# A nanobody against the strand face of a RelE/ParE toxin

This site posed the problem of covering hydrophobic side chains while accommodating the charges around them. The target, a type II toxin-antitoxin system RelE/ParE family toxin from a Microbacteriaceae bacterium, presented Leu72, Leu79 and Leu81 on its strands among Glu10, Glu70 and Glu82, with Trp54 on a loop and Lys14 on a helix.

Target sequence: MLDSPEWTLEWSLKADRQIRKLDKSVVQRVLRKLEWLKQNPNPRELLTELKDNWAGCYRLRIQEYRVILEILEGTHTLLVLEVGHRKDIYSDQ

Starting nanobody: QVQLVETGGGLVQAGGSLRLSCVASGGTSNIETQGWFRQAPGKERDFVAGIIFSTGRTYYQDSVKGRFTISRDNAKNTVYLQMNSLKPEDTAVYYCKAHYIDVDSGGRLSAVWGRGTLVTVSS

Here is the predicted structure of the unmutated complex.
């Protein structure tokens, strides 16, 4: 049985500013990947869970770029917290 | 840099109400989101409610919708969780979490948690 609601994307102020600074071709790749993610009924299966202080947050890889997301349970909402080149994004392995 | 302190936990009878407070200090103008999580004995820490500072939008776990309200008082650097119609299953340690921009790290995003406050709901 398919999940009823499609996932919704929300953007933090920081993430919105970051994506506006990326090259157009990178933005298109990021948005395409995010659209693909939000159409999956179980998006956390497609993401890497972050640990420790970042519990509840996830990382999406797009070539050399990363998106940091928080999944807001019970709202079908993915909150984009950061987007950028892997060298500029905090990543606690 | 940002530090969070929860208060307001305690023992309450089922059907009762309790208000939790999360006071932030440090670089509080750089906070992007705050939320409440809870952890019952033997369970993982679960999302309860959140607020996005830039939009004011709030989000709630299905099990608390209509009973809990998250709100913010900017003048006091405090986020509240008003808990009404409490049930024994709401018994847990409640934690406040924030995501903030750490200016000392060159503007990287950081996450911080409070130490937690115990809420016990008796039947």
């Amino acid at each position: 049985m398919l999940d009823s609601p499609e996932w919704t994307l929300e953007w933090s102020l920081k993430a919105d500013r970051q994506i506006r600074k990326l090259d157009k071709s990178v933005v298109q790749r990021v948005l395409r990947k995010l659209e693909w993610l939000k159409q999956n009924p179980n998006p956390r299966e497609l993401l890497t869970e972050l640990k420790d202080n970042w519990a509840g947050c996830y990382r999406l890889r797009i070539q050399e770029y990363r998106v940091i997301l928080e999944i807001l349970e019970g709202t079908h909402t993915l909150l984009v917290l950061e987007v950028g080149h892997r060298k500029d994004i905090y990543s606690d392995q | 840099q940002v530090q969070l302190v929860e208060t307001g936990g305690g023992l309450v009878q089922a059907g009762g109400s309790l208000r939790l407070s999360c006071v932030a200090s440090g670089g509080t103008s750089n906070i992007e989101t705050q939320g409440w999580f809870r952890q019952a004995p033997g369970k993982e820490r679960d999302f309860v409610a959140g607020i996005i500072f830039s939009t004011g939008r709030t989000y709630y776990q299905d099990s608390v919708k209509g009973r809990f309200t998250i709100s913010r008082d900017n003048a006091k650097n405090t986020v509240y969780l008003q808990m009404n119609s409490l049930k024994p299953e709401d018994t847990a340690v409640y934690y406040c979490k924030a995501h903030y921009i750490d200016v000392d790290s060159g503007g990287r995003l950081s996450a911080v948690w409070g130490r937690g406050t115990l809420v016990t709901v008796s039947s």

Numbering runs sequentially along each chain and follows no antibody scheme. All structures and changes in binding were computed, and none was measured in an experiment. Each trial mutated the current lead, initially the starting nanobody, and was compared with it.

## CDR3 against target Trp54, Leu81 and Lys14

Trial 1 put glycine in place of binder His99, which lay against target Trp54 and Leu81. Predicted binding was greatly reduced, and the complex could not be modelled reliably. Removing the ring probably uncovered this hydrophobic patch and loosened the loop.

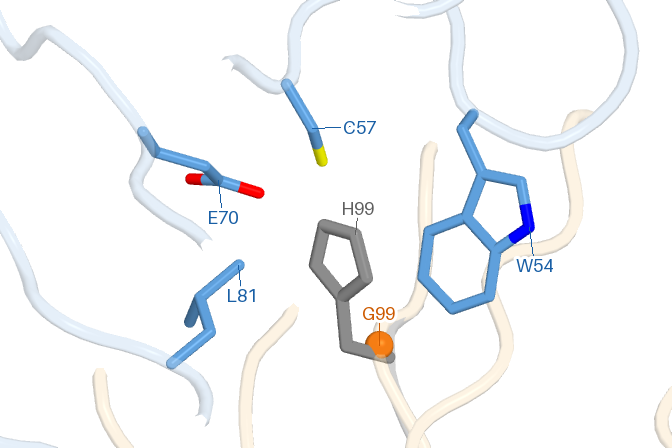
Glycine in place of His99 near target Trp54 and Leu81, with the old side chain gray, the new residue orange and target residues blue. In every panel, a dashed line is a polar contact in that particular model; the discussion ignores those that don't recur across predictions.

Trial 2 put glutamine in place of binder Leu109, which touched target Lys14, Trp54, Leu81 and Glu82. The calculation strongly disfavored it and gave no dependable pose. An amide may have been a poor partner for the nonpolar surfaces there.

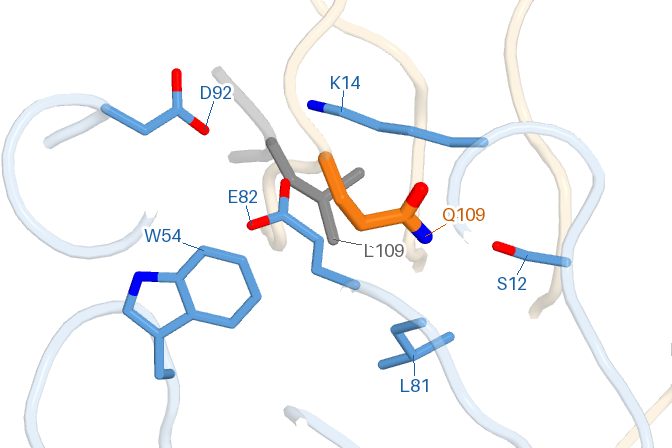
Glutamine in place of Leu109, with target Lys14, Trp54, Leu81 and Glu82.

Trial 3 tried phenylalanine in place of the same Leu109. This too was a far poorer predicted binder, with an uncertain placement. Hydrophobicity alone apparently did not suffice, though no contacts were available to show why.

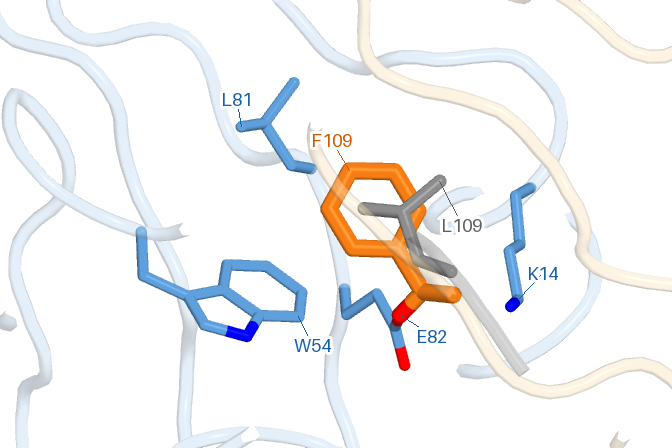
Phenylalanine in place of Leu109, beside target Lys14, Trp54, Leu81 and Glu82.

Trial 4 placed valine in place of binder Gly107, whose backbone hydrogen-bonded to target Lys14. It was predicted to be very damaging, and the docking became unreliable. The loop may have needed a conformation that glycine adopts easily and a branched residue resists.

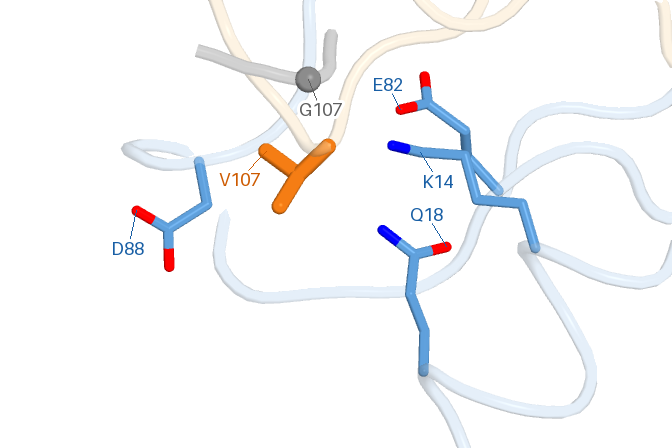
Valine in place of Gly107, superposed on the earlier pose near target Lys14, Gln18 and Glu82.

## CDR2, CDR1 and the stretch from target Glu10 to Lys14

Trial 5 combined leucine in place of binder Ser54, tryptophan in place of Arg57 and tyrosine in place of Ile101. The old residues respectively grazed target Leu13, formed a salt bridge with Glu10 and rested on Lys14. Predicted binding fell sharply, leaving no credible complex. Losing the charge pair was one plausible cause, but the mutations were not separated.

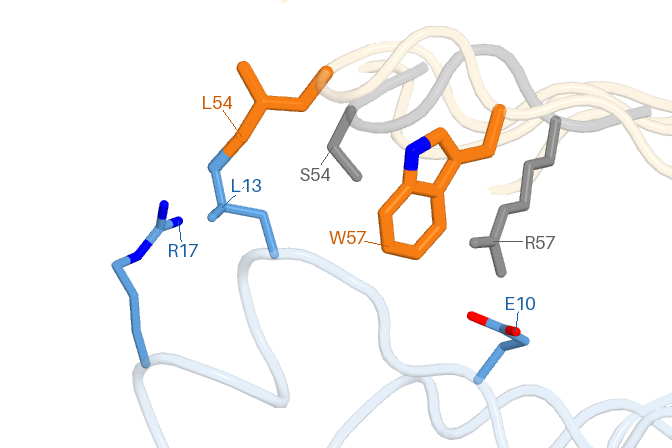
Tryptophan in place of Arg57 and leucine in place of Ser54, with target Glu10, Leu13 and Arg17.

Trial 6 put leucine in place of binder Ile52, which contacted target Leu79. The calculation favored it, and it became the current lead. Leucine kept Leu79 and also reached target Ser12, while binder Phe47 lost touch with target Glu73. Moving the branch outward perhaps improved the fit in this background.

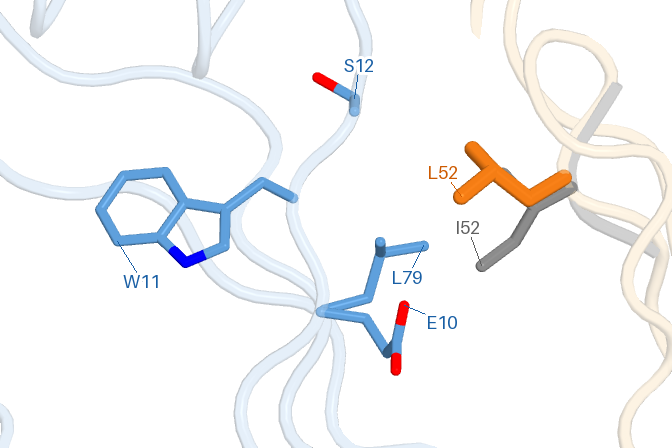
Leucine in place of Ile52, among target Glu10, Trp11, Ser12 and Leu79.

Trial 7 introduced lysine in place of binder Arg57, tyrosine in place of Leu109 and aspartate in place of Ser110. Arg57 had paired with target Glu10, Leu109 had met Lys14, Trp54, Leu81 and Glu82, and Ser110 had brushed Trp54. Predicted binding was reduced. All those contacts survived, and binder Ala111 gained a backbone hydrogen bond to target Asn53, so the contacts did not explain the decline. A ring could evidently fit at 109 in this setting.

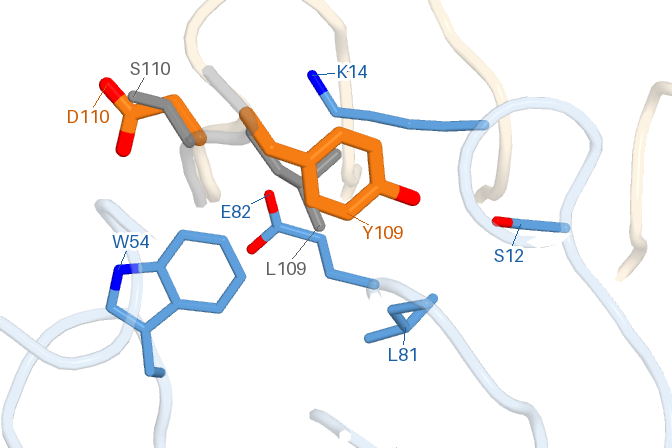
Tyrosine in place of Leu109 and aspartate in place of Ser110, with target Lys14, Trp54, Leu81 and Glu82.

Trial 8 put tyrosine in place of binder Glu32, which hydrogen-bonded to target Ser12 and the backbone of Lys14. It was predicted to be highly harmful, and no trustworthy pose emerged. A carboxylate suits the free backbone NH groups at the start of a helix, a role tyrosine probably could not fill.

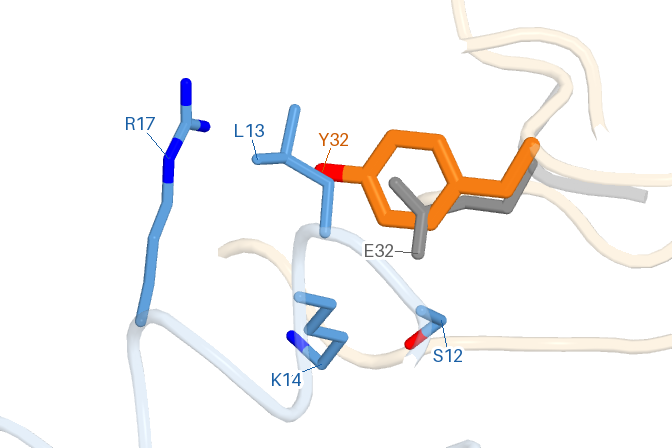
Tyrosine in place of Glu32, overlaid on the earlier pose beside target Ser12, Leu13, Lys14 and Arg17.

## The CDR3 surface and its neighbors

Trial 9 brought phenylalanine in place of binder His99, histidine in place of Arg108 and proline in place of Ala111. His99 had touched target Trp54 and Leu81, Arg108 had touched Tyr90, and Ala111 had touched Asn53 and Trp54. Predicted binding improved, and all three mutations joined Leu52 in the current lead.

Phe99 added target Cys57 to its contacts, His108 hydrogen-bonded to target Glu82 and the Asp88 backbone, and Pro111 kept alanine's partners. Binder Leu109 gained a backbone hydrogen bond to target Glu82 but left Trp54. Binder Glu32 shifted from target Ser12 toward Leu13, and binder Leu52 loosened from target Leu79. Better hydrophobic cover, new hydrogen bonds or a stiffer loop could each have contributed.

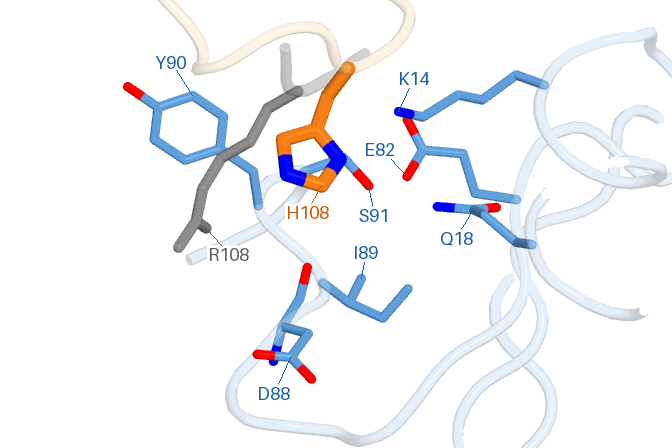
Histidine in place of Arg108, with target Glu82, Asp88 and Tyr90.

Trial 10 paired leucine in place of binder Phe99 with glutamine in place of Leu109. The ring had covered target Trp54, Cys57 and Leu81, while Leu109 lay on Lys14 and Leu81 and bonded to Glu82 through its backbone. The calculation strongly disfavored the pair and could not settle the pose. Gln109 had been damaging alone, so Leu99 could not be judged.

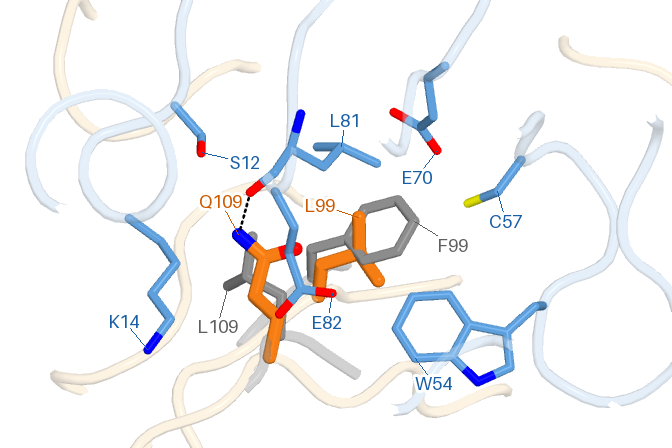
Leucine in place of Phe99 and glutamine in place of Leu109, around target Trp54, Cys57, Leu81 and Glu82.

Trial 11 used tyrosine in place of binder Glu32, tyrosine in place of Phe99 and valine in place of Leu109. Glu32 had bonded to the backbone of target Leu13 and Lys14, and the other two had flanked target Leu81. The variant was a much poorer predicted binder with no secure placement. Given trial 8, Tyr32 might have been enough to cause this.

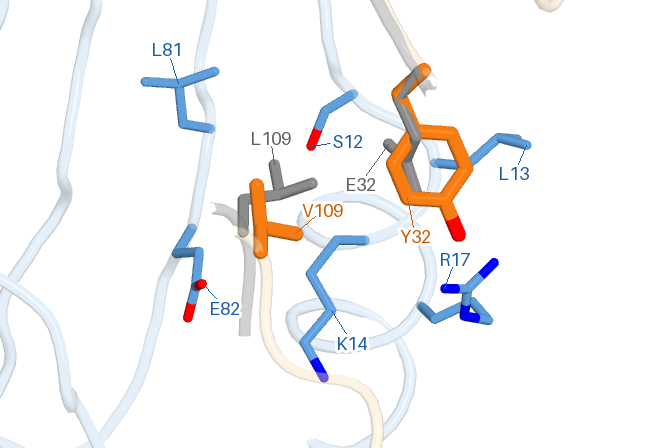
Tyrosine in place of Glu32 and valine in place of Leu109, set on the earlier pose with target Leu13, Lys14 and Leu81.

## The rim near target Leu79 and Tyr90

Trial 12 put isoleucine in place of binder Leu52, now only skimming target Glu10, Trp11 and Leu79, and glycine in place of Ser105, which touched target Tyr90. Predicted binding was essentially unchanged, and the current lead stayed. Ile52 made only light contact and Gly105 none consistently, suggesting that neither position bore much load by then.

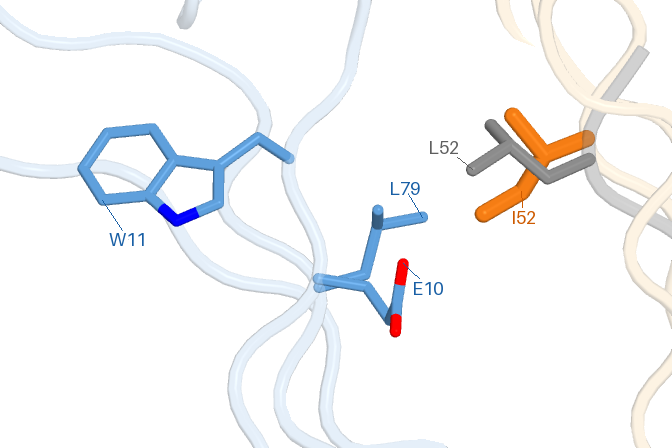
Isoleucine in place of Leu52, near target Glu10, Trp11 and Leu79.

Trial 13 combined proline in place of that lightly engaged Leu52, valine in place of binder Ile101 and methionine in place of Leu109. The latter two both touched target Lys14, and Leu109 also met Leu81 and Glu82. The set was predicted to be harmful. Val101 and Met109 kept those partners, and Pro52 grazed only Leu79. Despite some new contacts elsewhere, binder His108 lost target Glu82 and binder Asp62 lost its backbone bond to target Gly74, which may have outweighed the gains.

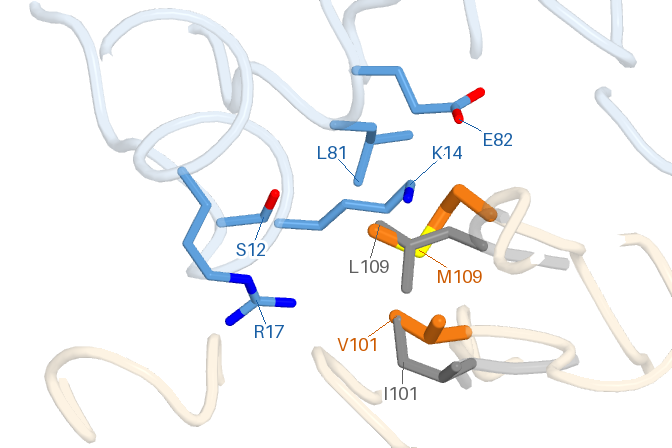
Methionine in place of Leu109 and valine in place of Ile101, with target Lys14, Leu81 and Glu82.

Trial 14 put valine in place of binder Thr33, at the fringe of target Leu79, and arginine in place of Ser105, which lay on target Tyr90. The pair was predicted to be advantageous and passed into the current lead. Val33 settled onto Leu79, while Arg105 only brushed target Trp54 and Asp92. Binder Glu32 also gained packing against target Lys14, and binder Phe99 against Glu70. Exchanging a hydroxyl for a methyl beside a leucine made chemical sense, though neither mutation was tested alone.

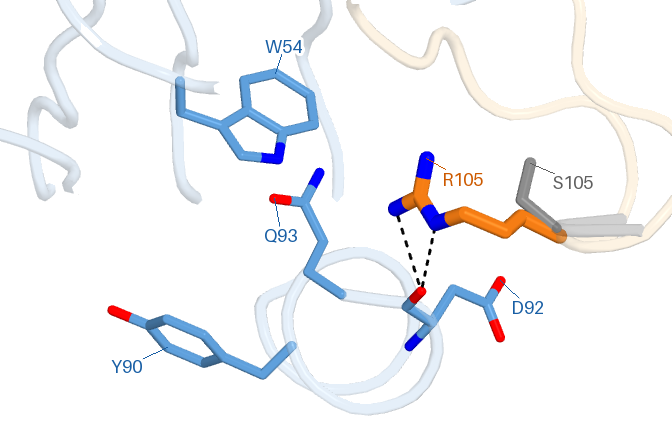
Arginine in place of Ser105, with target Trp54, Tyr90 and Asp92.

## Around target Glu70, Glu82 and Glu10

Trial 15 put tyrosine in place of binder Phe99, which touched target Trp54, Cys57, Glu70 and Leu81. Predicted binding was reduced. The hydroxyl bonded to Glu70, but the ring left Trp54, and binder Lys97 and Trp113 lost contacts with target Ala55 and Asn53 respectively. The new hydrogen bond apparently did not repay the disturbed packing.

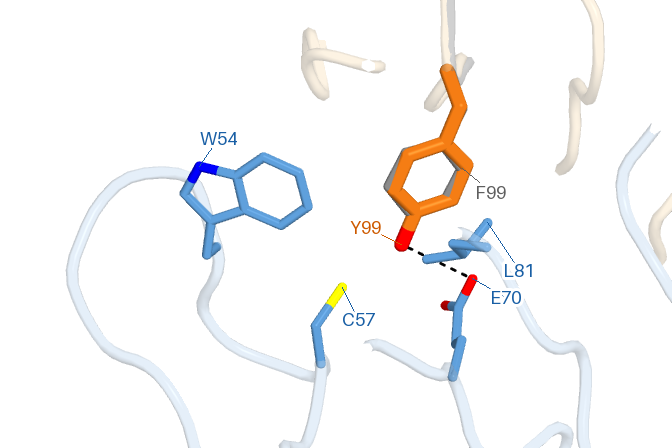
Tyrosine in place of Phe99, among target Trp54, Cys57, Glu70 and Leu81.

Trial 16 tried serine in place of binder Leu109, then touching target Lys14, Leu81 and Glu82. The calculation disfavored it. Serine kept the backbone bond to Glu82 but reached neither Lys14 nor Leu81, and binder Glu32 lost its packing on target Leu13 and a salt bridge with Arg17. The leucine side chain therefore seemed to contribute beyond its backbone bond.

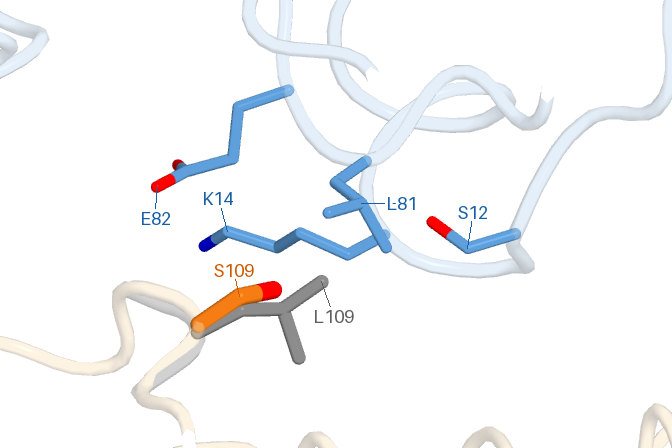
Serine in place of Leu109, beside target Lys14, Leu81 and Glu82.

Trial 17 put aspartate in place of binder Lys97, which formed a salt bridge with target Glu70 and bonded to the Ala55 backbone. It was predicted to be damaging. Both interactions vanished, as did the bridge from binder Glu32 to target Arg17. Asp97 sat close to Glu70, probably replacing attraction with repulsion.

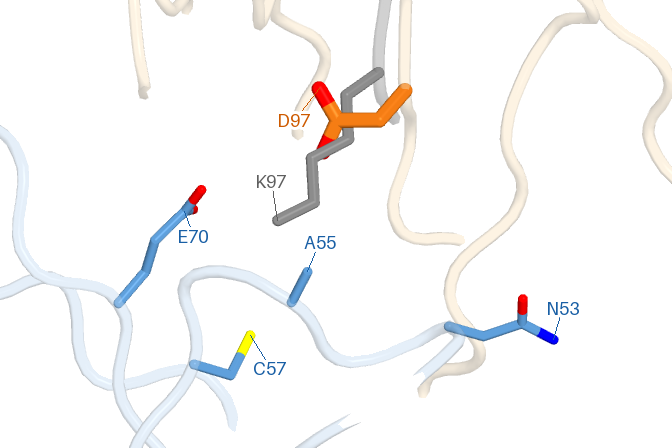
Aspartate in place of Lys97, with target Asn53, Ala55 and Glu70.

Trial 18 brought histidine in place of binder Phe99, serine in place of Asp104 and serine in place of Arg105. Phe99 had covered the target patch from Trp54 to Leu81, Asp104 had no lasting partner, and Arg105 had grazed Trp54 and Asp92. The result was a poorer predicted binder. Ser104 stayed unengaged, and binder Ser105 and His108 touched target Tyr90. His99 bonded to Glu70 and kept Leu81 but lost Trp54 and Cys57, suggesting a trade like that in trial 15, though it was not isolated.

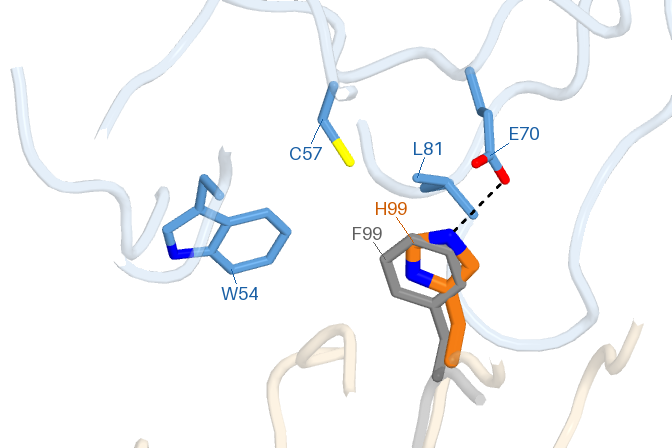
Histidine in place of Phe99, with target Trp54, Cys57, Glu70 and Leu81.

Trial 19 put histidine in place of binder Tyr59 and lysine in place of Leu109. Tyr59 had hydrogen-bonded to target Glu10 and lain across Leu72 and Thr77, while Leu109 touched Lys14, Leu81 and Glu82. Predicted binding dropped steeply, and the pose became indeterminate. A shorter ring at 59, or a positive charge beside target Lys14, could have been responsible.

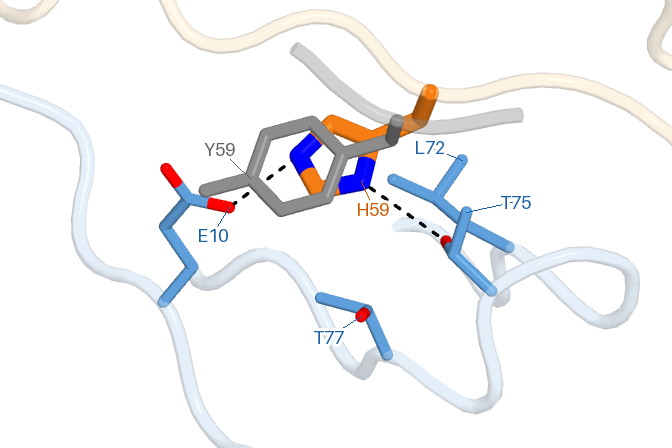
Histidine in place of Tyr59, near target Glu10, Leu72, Thr75 and Thr77.

## The whole interface

The best design was that of trial 14, carrying Val33, Leu52, Phe99, Arg105, His108 and Pro111. It was a far better predicted binder than the starting nanobody, and its interface was modelled with confidence.

Final nanobody: QVQLVETGGGLVQAGGSLRLSCVASGGTSNIEVQGWFRQAPGKERDFVAGILFSTGRTYYQDSVKGRFTISRDNAKNTVYLQMNSLKPEDTAVYYCKAFYIDVDRGGHLSPVWGRGTLVTVSS

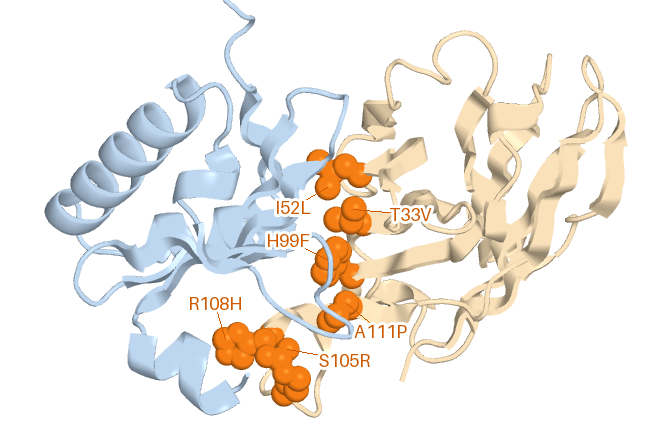
The whole final complex, with the target pale blue, the binder pale orange and side chains differing from the start as orange spheres.

The predictions favored a hydrophobic center, with phenylalanine at binder position 99 over target Trp54, Cys57 and Leu81, and leucine at 109 between target Lys14 and Leu81. Around it they favored glutamate at 32 against the start of the target's Lys14 helix, lysine at 97 opposite target Glu70, and glycine at 107. Binder Arg57 and Tyr59 at target Glu10, Val33 on Leu79, His108 at Glu82 and Pro111 on Asn53 and Trp54 completed the favored arrangement, though their separate contributions were untested. Positions 52 and 105 appeared more permissive.

The calculations argued against removing the ring at 99 or trading its packing for a hydrogen bond, and against an acid at 97, tyrosine at 32 or valine at 107. Every variant that replaced Leu109, whether with a polar, aromatic or other aliphatic residue, was a poorer predicted binder.